User: The target is the Glr0227 protein from the Terrabacteria group: MSAELNRKLALQTLERAFNQGDVSVFDEVMPARGVDHQEAPGTDMLSHLKEVVPMMRRAFPDLHFEVHHVLAEGDIVAFHSTMTGTHLGVYDIGPFRNLPPTGRRIKMRHMHFLRWQDGKNTDLWHLMDTASLMRQLTAPESAAPPVNS

The starting minibinder is: MEELRRRTLEVNEEVFRLLEKRGVGEDLRQALGAMAEFIRNLKSEIILRLAYEGLQEMEKEYREMVEIVERRRR

Predicted starting complex, target first:
């Protein structure tokens, strides 16, 4: 499969799953034994993402990823995006699950690195700026910079 | 390319050190180690440069956050 096809599939998957909430796309593009390298060893990437994306959208019902750059070379697709949303539900991950909805708008840079083999997304690495997210959700209101929606 | 890779690995380690000061758990340590392994094996210079830039942005934000917390403790 060409890097160009991988690039197209990766962007379509991001749009359908994260921006539109259609997690069935993961069944179309992921093998049964894919690896999310940011999770504990043995985690099933397909099942994990099908749980995490709806959770993210419950925490941020207006969740949106805007892609700034996408690069594809060899078997890797990489993209840099900005995630925005309004904290209206519990973000049920790690330290955030103890934080009731704050009503605050967030803006967080996010990077994805995807390995593709034979038209399937076999591996995921990502950088998510959780410290910045925590700061945005917990900073004193008078000290927090405004985040436009 | 080897110099860019080395610098990228250094920034990745610095991000981890800054997160450790915040008391972040073992899951984050494992995740940053996985990123280091990705960087070590990455063959694309242009994708490596994107990783470097992303990690630099994270380092800048974490360092600023550490400075804010330290100022408020005074």
């Amino acid at each position: 499969m060409s890097a160009e096809l991988n690039r197209k599939l990766a962007l379509q998957t991001l749009e359908r799953a994260f921006n539109q909430g259609d997690v069935s796309v993961f069944d179309e593009v992921m093998p049964a034994r894919g690896v999310d390298h940011q999770e504990a060893p043995g985690t099933d990437m397909l099942s994990h993402l099908k749980e995490v994306v709806p959770m993210m959208r419950r925490a941020f019902p207006d969740l949106h990823f805007e892609v700034h750059h996408v690069l594809a070379e060899g078997d890797i697709v990489a993209f840099h995006s900005t995630m925005t949303g309004t904290h209206l539900g519990v973000y049920d991950i790690g330290p955030f699950r103890n934080l009731p909805p704050t009503g605050r708008r967030i803006k967080m840079r996010h990077m994805h690195f995807l390995r593709w083999q034979d038209g399937k997304n076999t591996d995921l690495w990502h950088l998510m700026d959780t410290a910045s997210l925590m700061r945005q959700l917990t900073a004193p209101e008078s000290a927090a910079p405004p985040v436009n929606s | 390319m080897e110099e860019l890779r080395r610098r990228t690995l250094e920034v990745n380690e610095e991000v981890f050190r800054l997160l450790e000061k915040r008391g972040v758990g073992e899951d984050l340590r494992q995740a940053l180690g996985a990123m280091a392994e990705f960087i070590r094996n990455l063959k694309s210079e242009i994708i490596l440069r994107l990783a470097y830039e992303g990690l630099q942005e994270m380092e800048k934000e974490y360092r600023e956050m550490v400075e804010i917390v330290e100022r408020r403790r005074r």

Where does it sit?

Reply: Every structure and outcome here is predicted, with no binding measurements involved. The binder's second and third helices lie across target strands carrying the nonpolar Leu71, Ile76, Ala78, Met111, Phe113, Trp125 and Leu127. Around these lie the target's charged Glu73, Arg109, Asp129 and Arg135.

User: Binder Gln30, in helix 2, grazes the target loop from His37 to Pro41. Any binding penalty from Q30E?

Reply: Yes, a penalty is predicted, so the start remains the baseline, the best design so far. Glu30 makes no lasting contact, and binder Ala31 loses its backbone hydrogen bond to target Gln38. Repulsion from target Glu39 may be responsible.

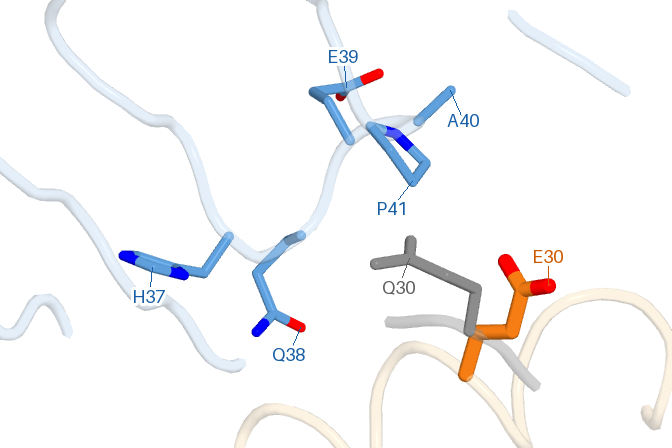
Q30E beside target His37 to Pro41, with the old side chain gray, the new one orange and target residues blue. Each close-up shows one of several predicted models, with close polar atoms joined by dashes; the text counts only contacts that most of the models share.

User: Binder Phe38, in helix 2, rests on target Ile76, Phe113 and Trp125, and binder Leu50, in helix 3, on target Leu71, Ala78 and Met111. Is the design with F38V and L50Q a stronger binder?

Reply: No, it's predicted to be far weaker, and it cannot be placed reliably on the target. Shrinking one nonpolar side chain and making another polar probably undermines the packing, though their effects can't be separated.

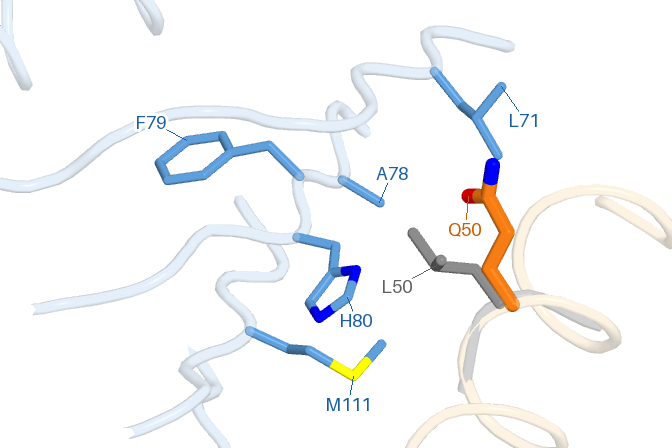
L50Q, laid onto the earlier design's pose, near target Leu71, Ala78 and Met111.

User: Binder Met35, a turn from Phe38, lies against target Phe113 and Leu127. Can you tell me whether M35Y with F38N damages the interface?

Reply: Yes, predicted binding suffers badly. No dependable arrangement of the complex emerges. Asparagine seems poorly suited to the nonpolar patch under Phe38, but the bulkier tyrosine could also contribute.

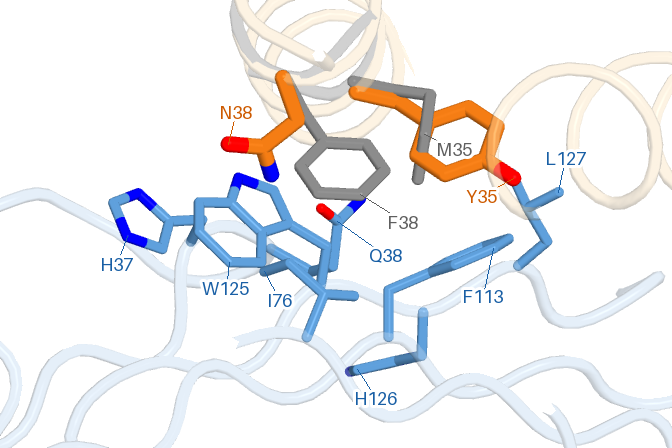
M35Y and F38N, laid onto the earlier design's pose, near target Phe113, Trp125 and Leu127.

User: Any penalty from swapping only that methionine, with M35W?

Reply: Yes, a predicted penalty. Trp35 keeps target Phe113 and Leu127 and adds His126, hydrogen-bonding to its backbone. These contacts don't explain the decline; perhaps the large ring fits awkwardly.

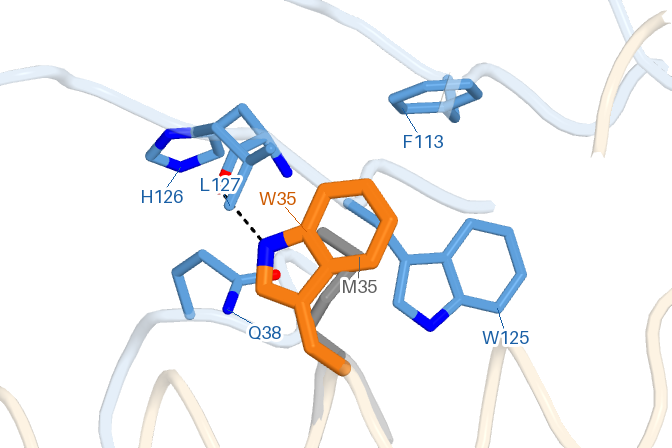
M35W beside target Phe113, His126 and Leu127.

User: Binder Met58, in helix 3, touches target Leu127. Is the M58F design a stronger binder?

Reply: Yes, it's predicted to be stronger, and it becomes the baseline. Phe58 keeps Leu127 and reaches target Arg109, His110, Met111 and Met128, so the broad ring probably covers these strands better. Among other shifts, binder Leu55 moves from target Leu127 to Met111, and binder Gln30 hydrogen-bonds to the backbone of target His37.

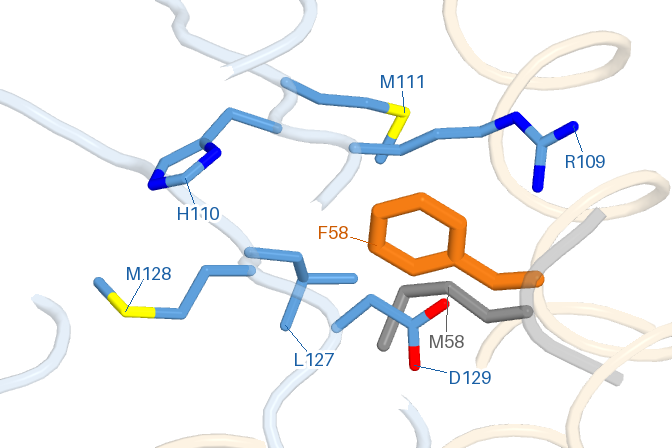
M58F among target Arg109, Met111, Leu127 and Met128.

User: Binder Leu50 now nestles among target His69, Leu71, Ala78 and His80, with a backbone hydrogen bond to His80. Does L50V damage the interface?

Reply: Yes, binding is expected to suffer greatly. Val50 touches target Phe113 instead, and binder Ile46 and Ile47 stop packing against target Glu73. Valine is probably too short for leucine's niche, and it is less comfortable in a helix.

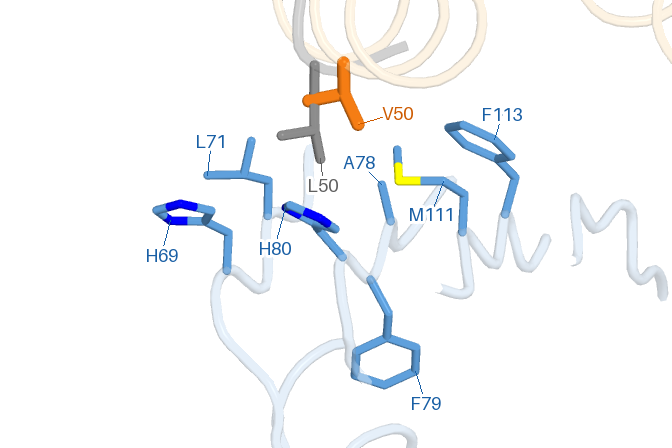
L50V with target His69, Leu71, Ala78, His80 and Phe113.

User: Binder Phe38 still covers target Ile76, Phe113 and Trp125. Any penalty from F38L?

Reply: Yes, modelled binding weakens. Leu38 keeps both aromatic partners but loses Ile76. A flat ring likely fits against Phe113 and Trp125 better than a smaller, branched side chain.

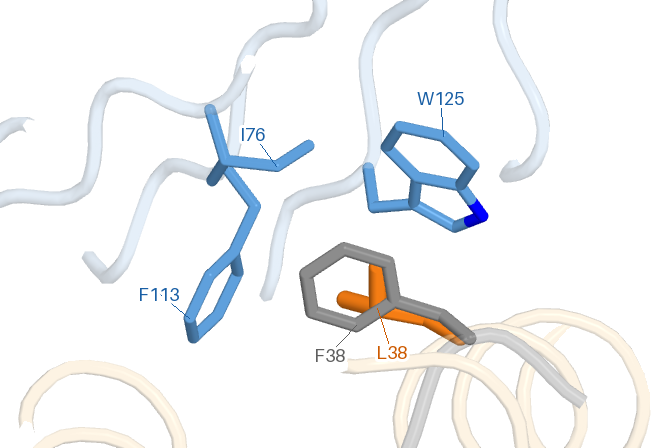
F38L against target Ile76, Phe113 and Trp125.

User: Binder Glu61, in helix 3, forms salt bridges with target Arg109 and Arg135 and a hydrogen bond with Ser132, close to the like-charged Asp129. Does E61W make a stronger binder?

Reply: No, a much weaker one is predicted. Trp61 hydrogen-bonds to target Asp129 and Ser132, but the salt bridges are gone. The trouble may be so much bulk at a polar edge, more than the missing charge.

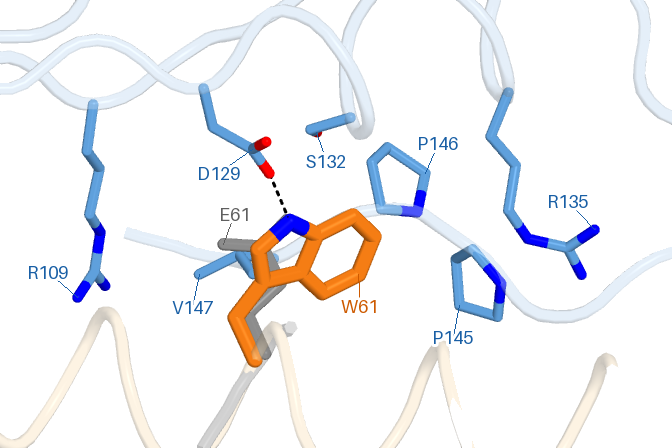
E61W near target Arg109, Asp129, Ser132 and Arg135.

User: Binder Arg22, in helix 1, leans on target Ala131. Would R22L harm the interface?

Reply: No, it's predicted to benefit binding, and it joins M58F in the baseline. Leu22 only brushes Ala131, so the contacts leave the gain unexplained. Leucine may simply suit the nonpolar surroundings better.

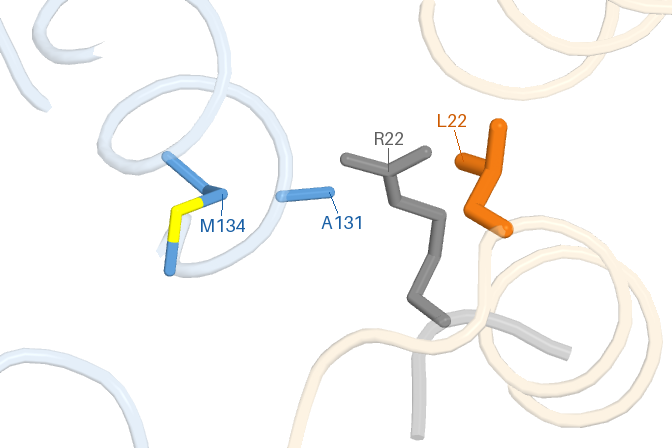
R22L near target Ala131 and Met134.

User: Any penalty from L50R, where the binder's leucine meets target His69, Leu71, Ala78 and His80?

Reply: Yes, a large predicted one. The binder no longer docks convincingly, probably because a long, charged side chain is costly to bury in that niche.

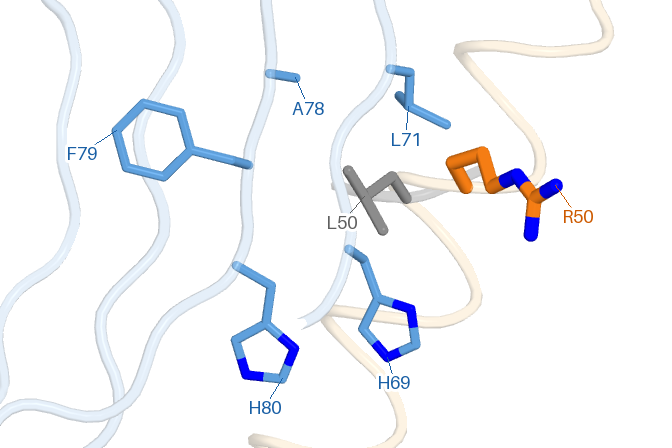
L50R with target His69, Leu71, Ala78 and His80.

User: In binder helix 3, Ile46 touches target Glu73, while Tyr62 lies against target Asp129 and Ala131, hydrogen-bonding to the aspartate. Is the design with I46R and Y62A stronger?

Reply: Yes, computed binding is stronger, and both swaps enter the baseline. Arg46 forms a salt bridge with Glu73 and reaches target Leu71, while Ala62 hardly meets Ala131. Binder Leu22 gains target Met134, and binder Val24 gains target Pro95. The charge pairing may help, as may the room left by tyrosine, but neither swap is tested alone.

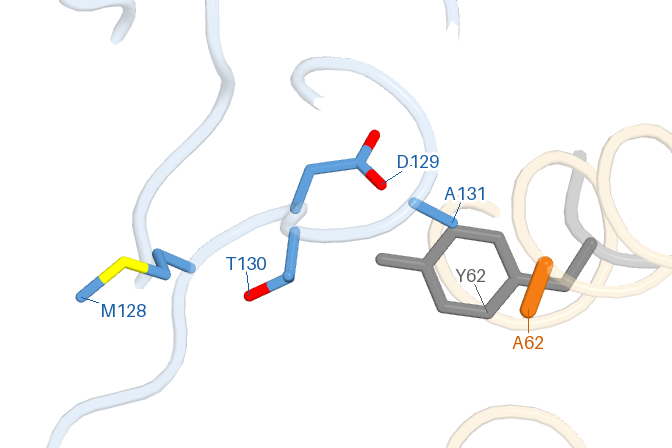
Y62A beside target Asp129 and Ala131.

User: Can you say whether F38Y damages the interface where the binder's ring meets target Ile76, Phe113 and Trp125?

Reply: Binding is expected to hold, and the baseline keeps Phe38. Tyr38 retains Phe113 and Trp125 but loses Ile76, just as leucine does. That suggests the aromatic ring matters more than the Ile76 contact.

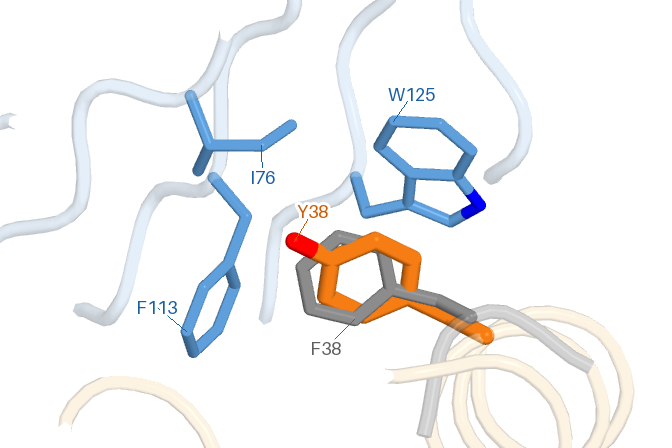
F38Y against target Ile76, Phe113 and Trp125.

User: Binder Arg46 pairs with target Glu73, and binder Leu50 fills the niche by target His80. Any penalty from R46I with L50Q?

Reply: Yes, a heavy penalty is predicted. Ile46 keeps only target Leu71, and Gln50 merely skims target Leu71, His80 and Met111. Both swaps could matter, though the result fits the poor showing of the other designs lacking Leu50.

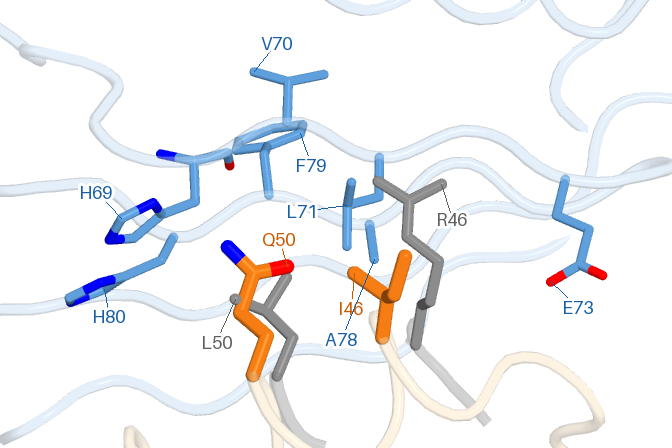
R46I and L50Q near target Leu71, Glu73, Ala78 and His80.

User: Binder Ala31, in helix 2, just reaches target Gln38. Is the A31N design stronger?

Reply: No, it's predicted to bind about as well, so Ala31 stays. Asn31 is equally marginal against Gln38, apparently finding no steady partner for its amide.

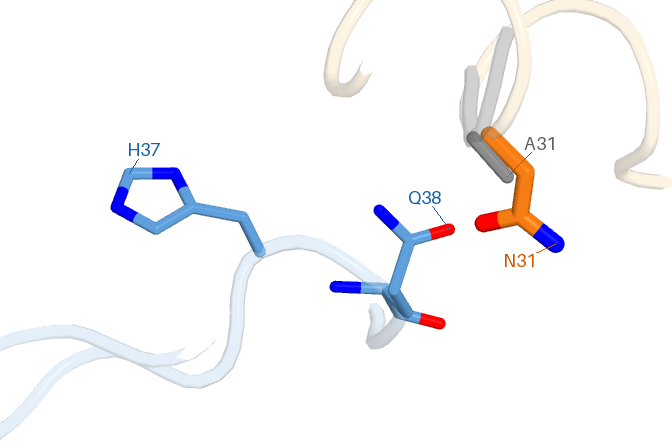
A31N beside target His37 and Gln38.

User: Binder Ile68, late in helix 3, rests against target Arg135. Does I68E hurt the interface?

Reply: No, modelled binding holds, leaving the baseline unchanged. Glu68 makes no persistent contact despite the opposite charge nearby, so this peripheral position probably contributes little.

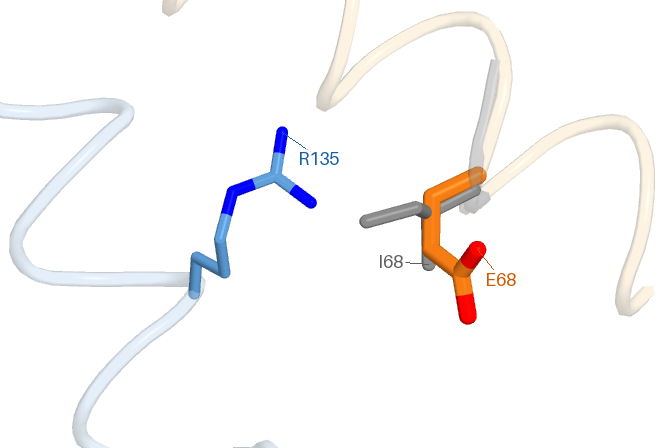
I68E near target Arg135.

User: Binder Glu61 now touches target Asp129 and Ser132 and forms a salt bridge with Arg135. Any penalty from E61S?

Reply: None is predicted, and no bonus either, so Glu61 stays. Ser61 hydrogen-bonds to Asp129 and still touches Ser132. Relief from charge repulsion may offset the lost salt bridge.

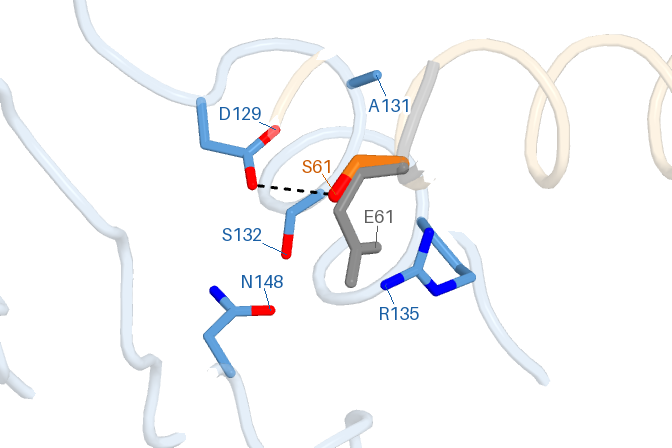
E61S among target Asp129, Ser132 and Arg135.

User: Binder Glu57, in helix 3, now makes only glancing contact with target Arg109. Is the E57Q design stronger?

Reply: No, predicted binding is about equal, and the swap isn't kept. Gln57 grazes Arg109 too, suggesting the charge does little here.

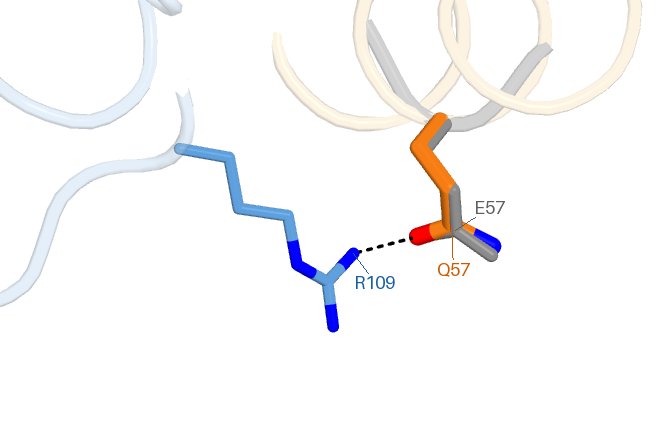
E57Q beside target Arg109.

User: In helix 3, binder Ala51 touches target Phe113, and binder Phe58 spans target Arg109, Met111 and Leu127 through Asp129. Would A51L with F58M damage the interface?

Reply: No, binding is expected to hold, and the baseline stands. Met58 keeps only Leu127 and Asp129, while Leu51 touches both Phe113 and Met111. The leucine may make up for the missing ring, though no design isolates it.

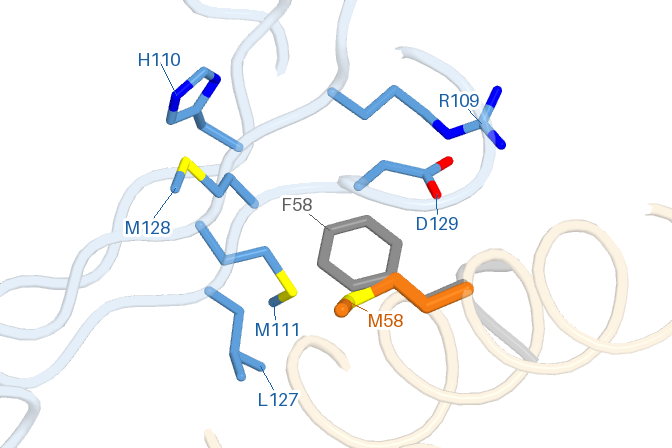
F58M among target Arg109, Met111, Leu127 and Asp129.

User: Binder Gly54, in helix 3, scarcely reaches target His80 and Met111, and binder Glu61 still meets target Asp129, Ser132 and Arg135. Any penalty from G54L with E61D?

Reply: Neither a penalty nor a bonus is predicted, so neither swap is kept. Leu54 settles against His80 and Met111, and Asp61 preserves glutamate's contacts. There seems to be room for leucine, but the pair brings no net gain.

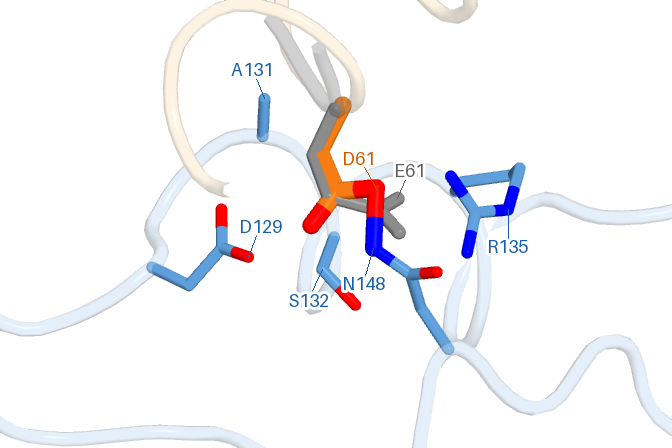
E61D near target Asp129, Ser132 and Arg135.

User: Which design comes out best overall?

Reply: The one carrying R22L, I46R, M58F and Y62A, which is predicted to bind far better than the start: MEELRRRTLEVNEEVFRLLEKLGVGEDLRQALGAMAEFIRNLKSERILRLAYEGLQEFEKEAREMVEIVERRRR

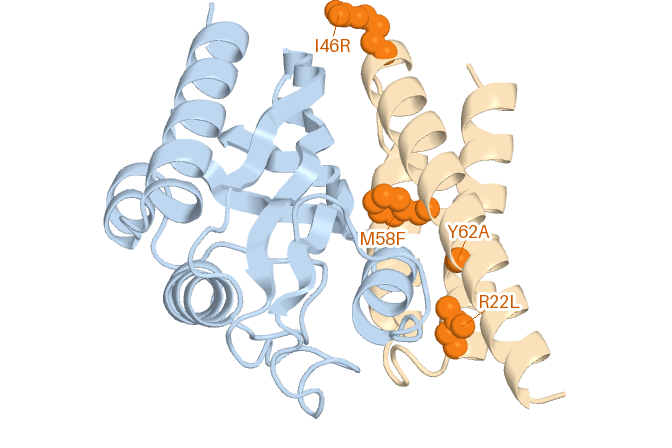
The whole final complex, with the target pale blue, the binder pale orange and the side chains changed by R22L, I46R, M58F and Y62A as orange spheres.

User: What does this target want from a binder?

Reply: The predictions favor well-fitted nonpolar side chains across the target's strands. Binder position 50 wants leucine, among target His69, Leu71, Ala78 and His80. Position 38 wants an aromatic ring, phenylalanine or tyrosine, against target Phe113 and Trp125. At 58, phenylalanine is favored over methionine near target Met111 and Leu127, although methionine paired with binder Leu51 does about as well. At 35, methionine is preferred to tryptophan.

Around that core, they favor leucine at binder position 22, and arginine at 46, facing target Glu73, together with alanine at 62. Positions 31, 57 and 68 tolerate the polar swaps tried, and 61 accepts a small polar or acidic residue.

The predictions argue against shortening Leu50 or making it polar or charged, removing the ring at 38, putting tryptophan at 61, and placing glutamate at 30 beside target Glu39.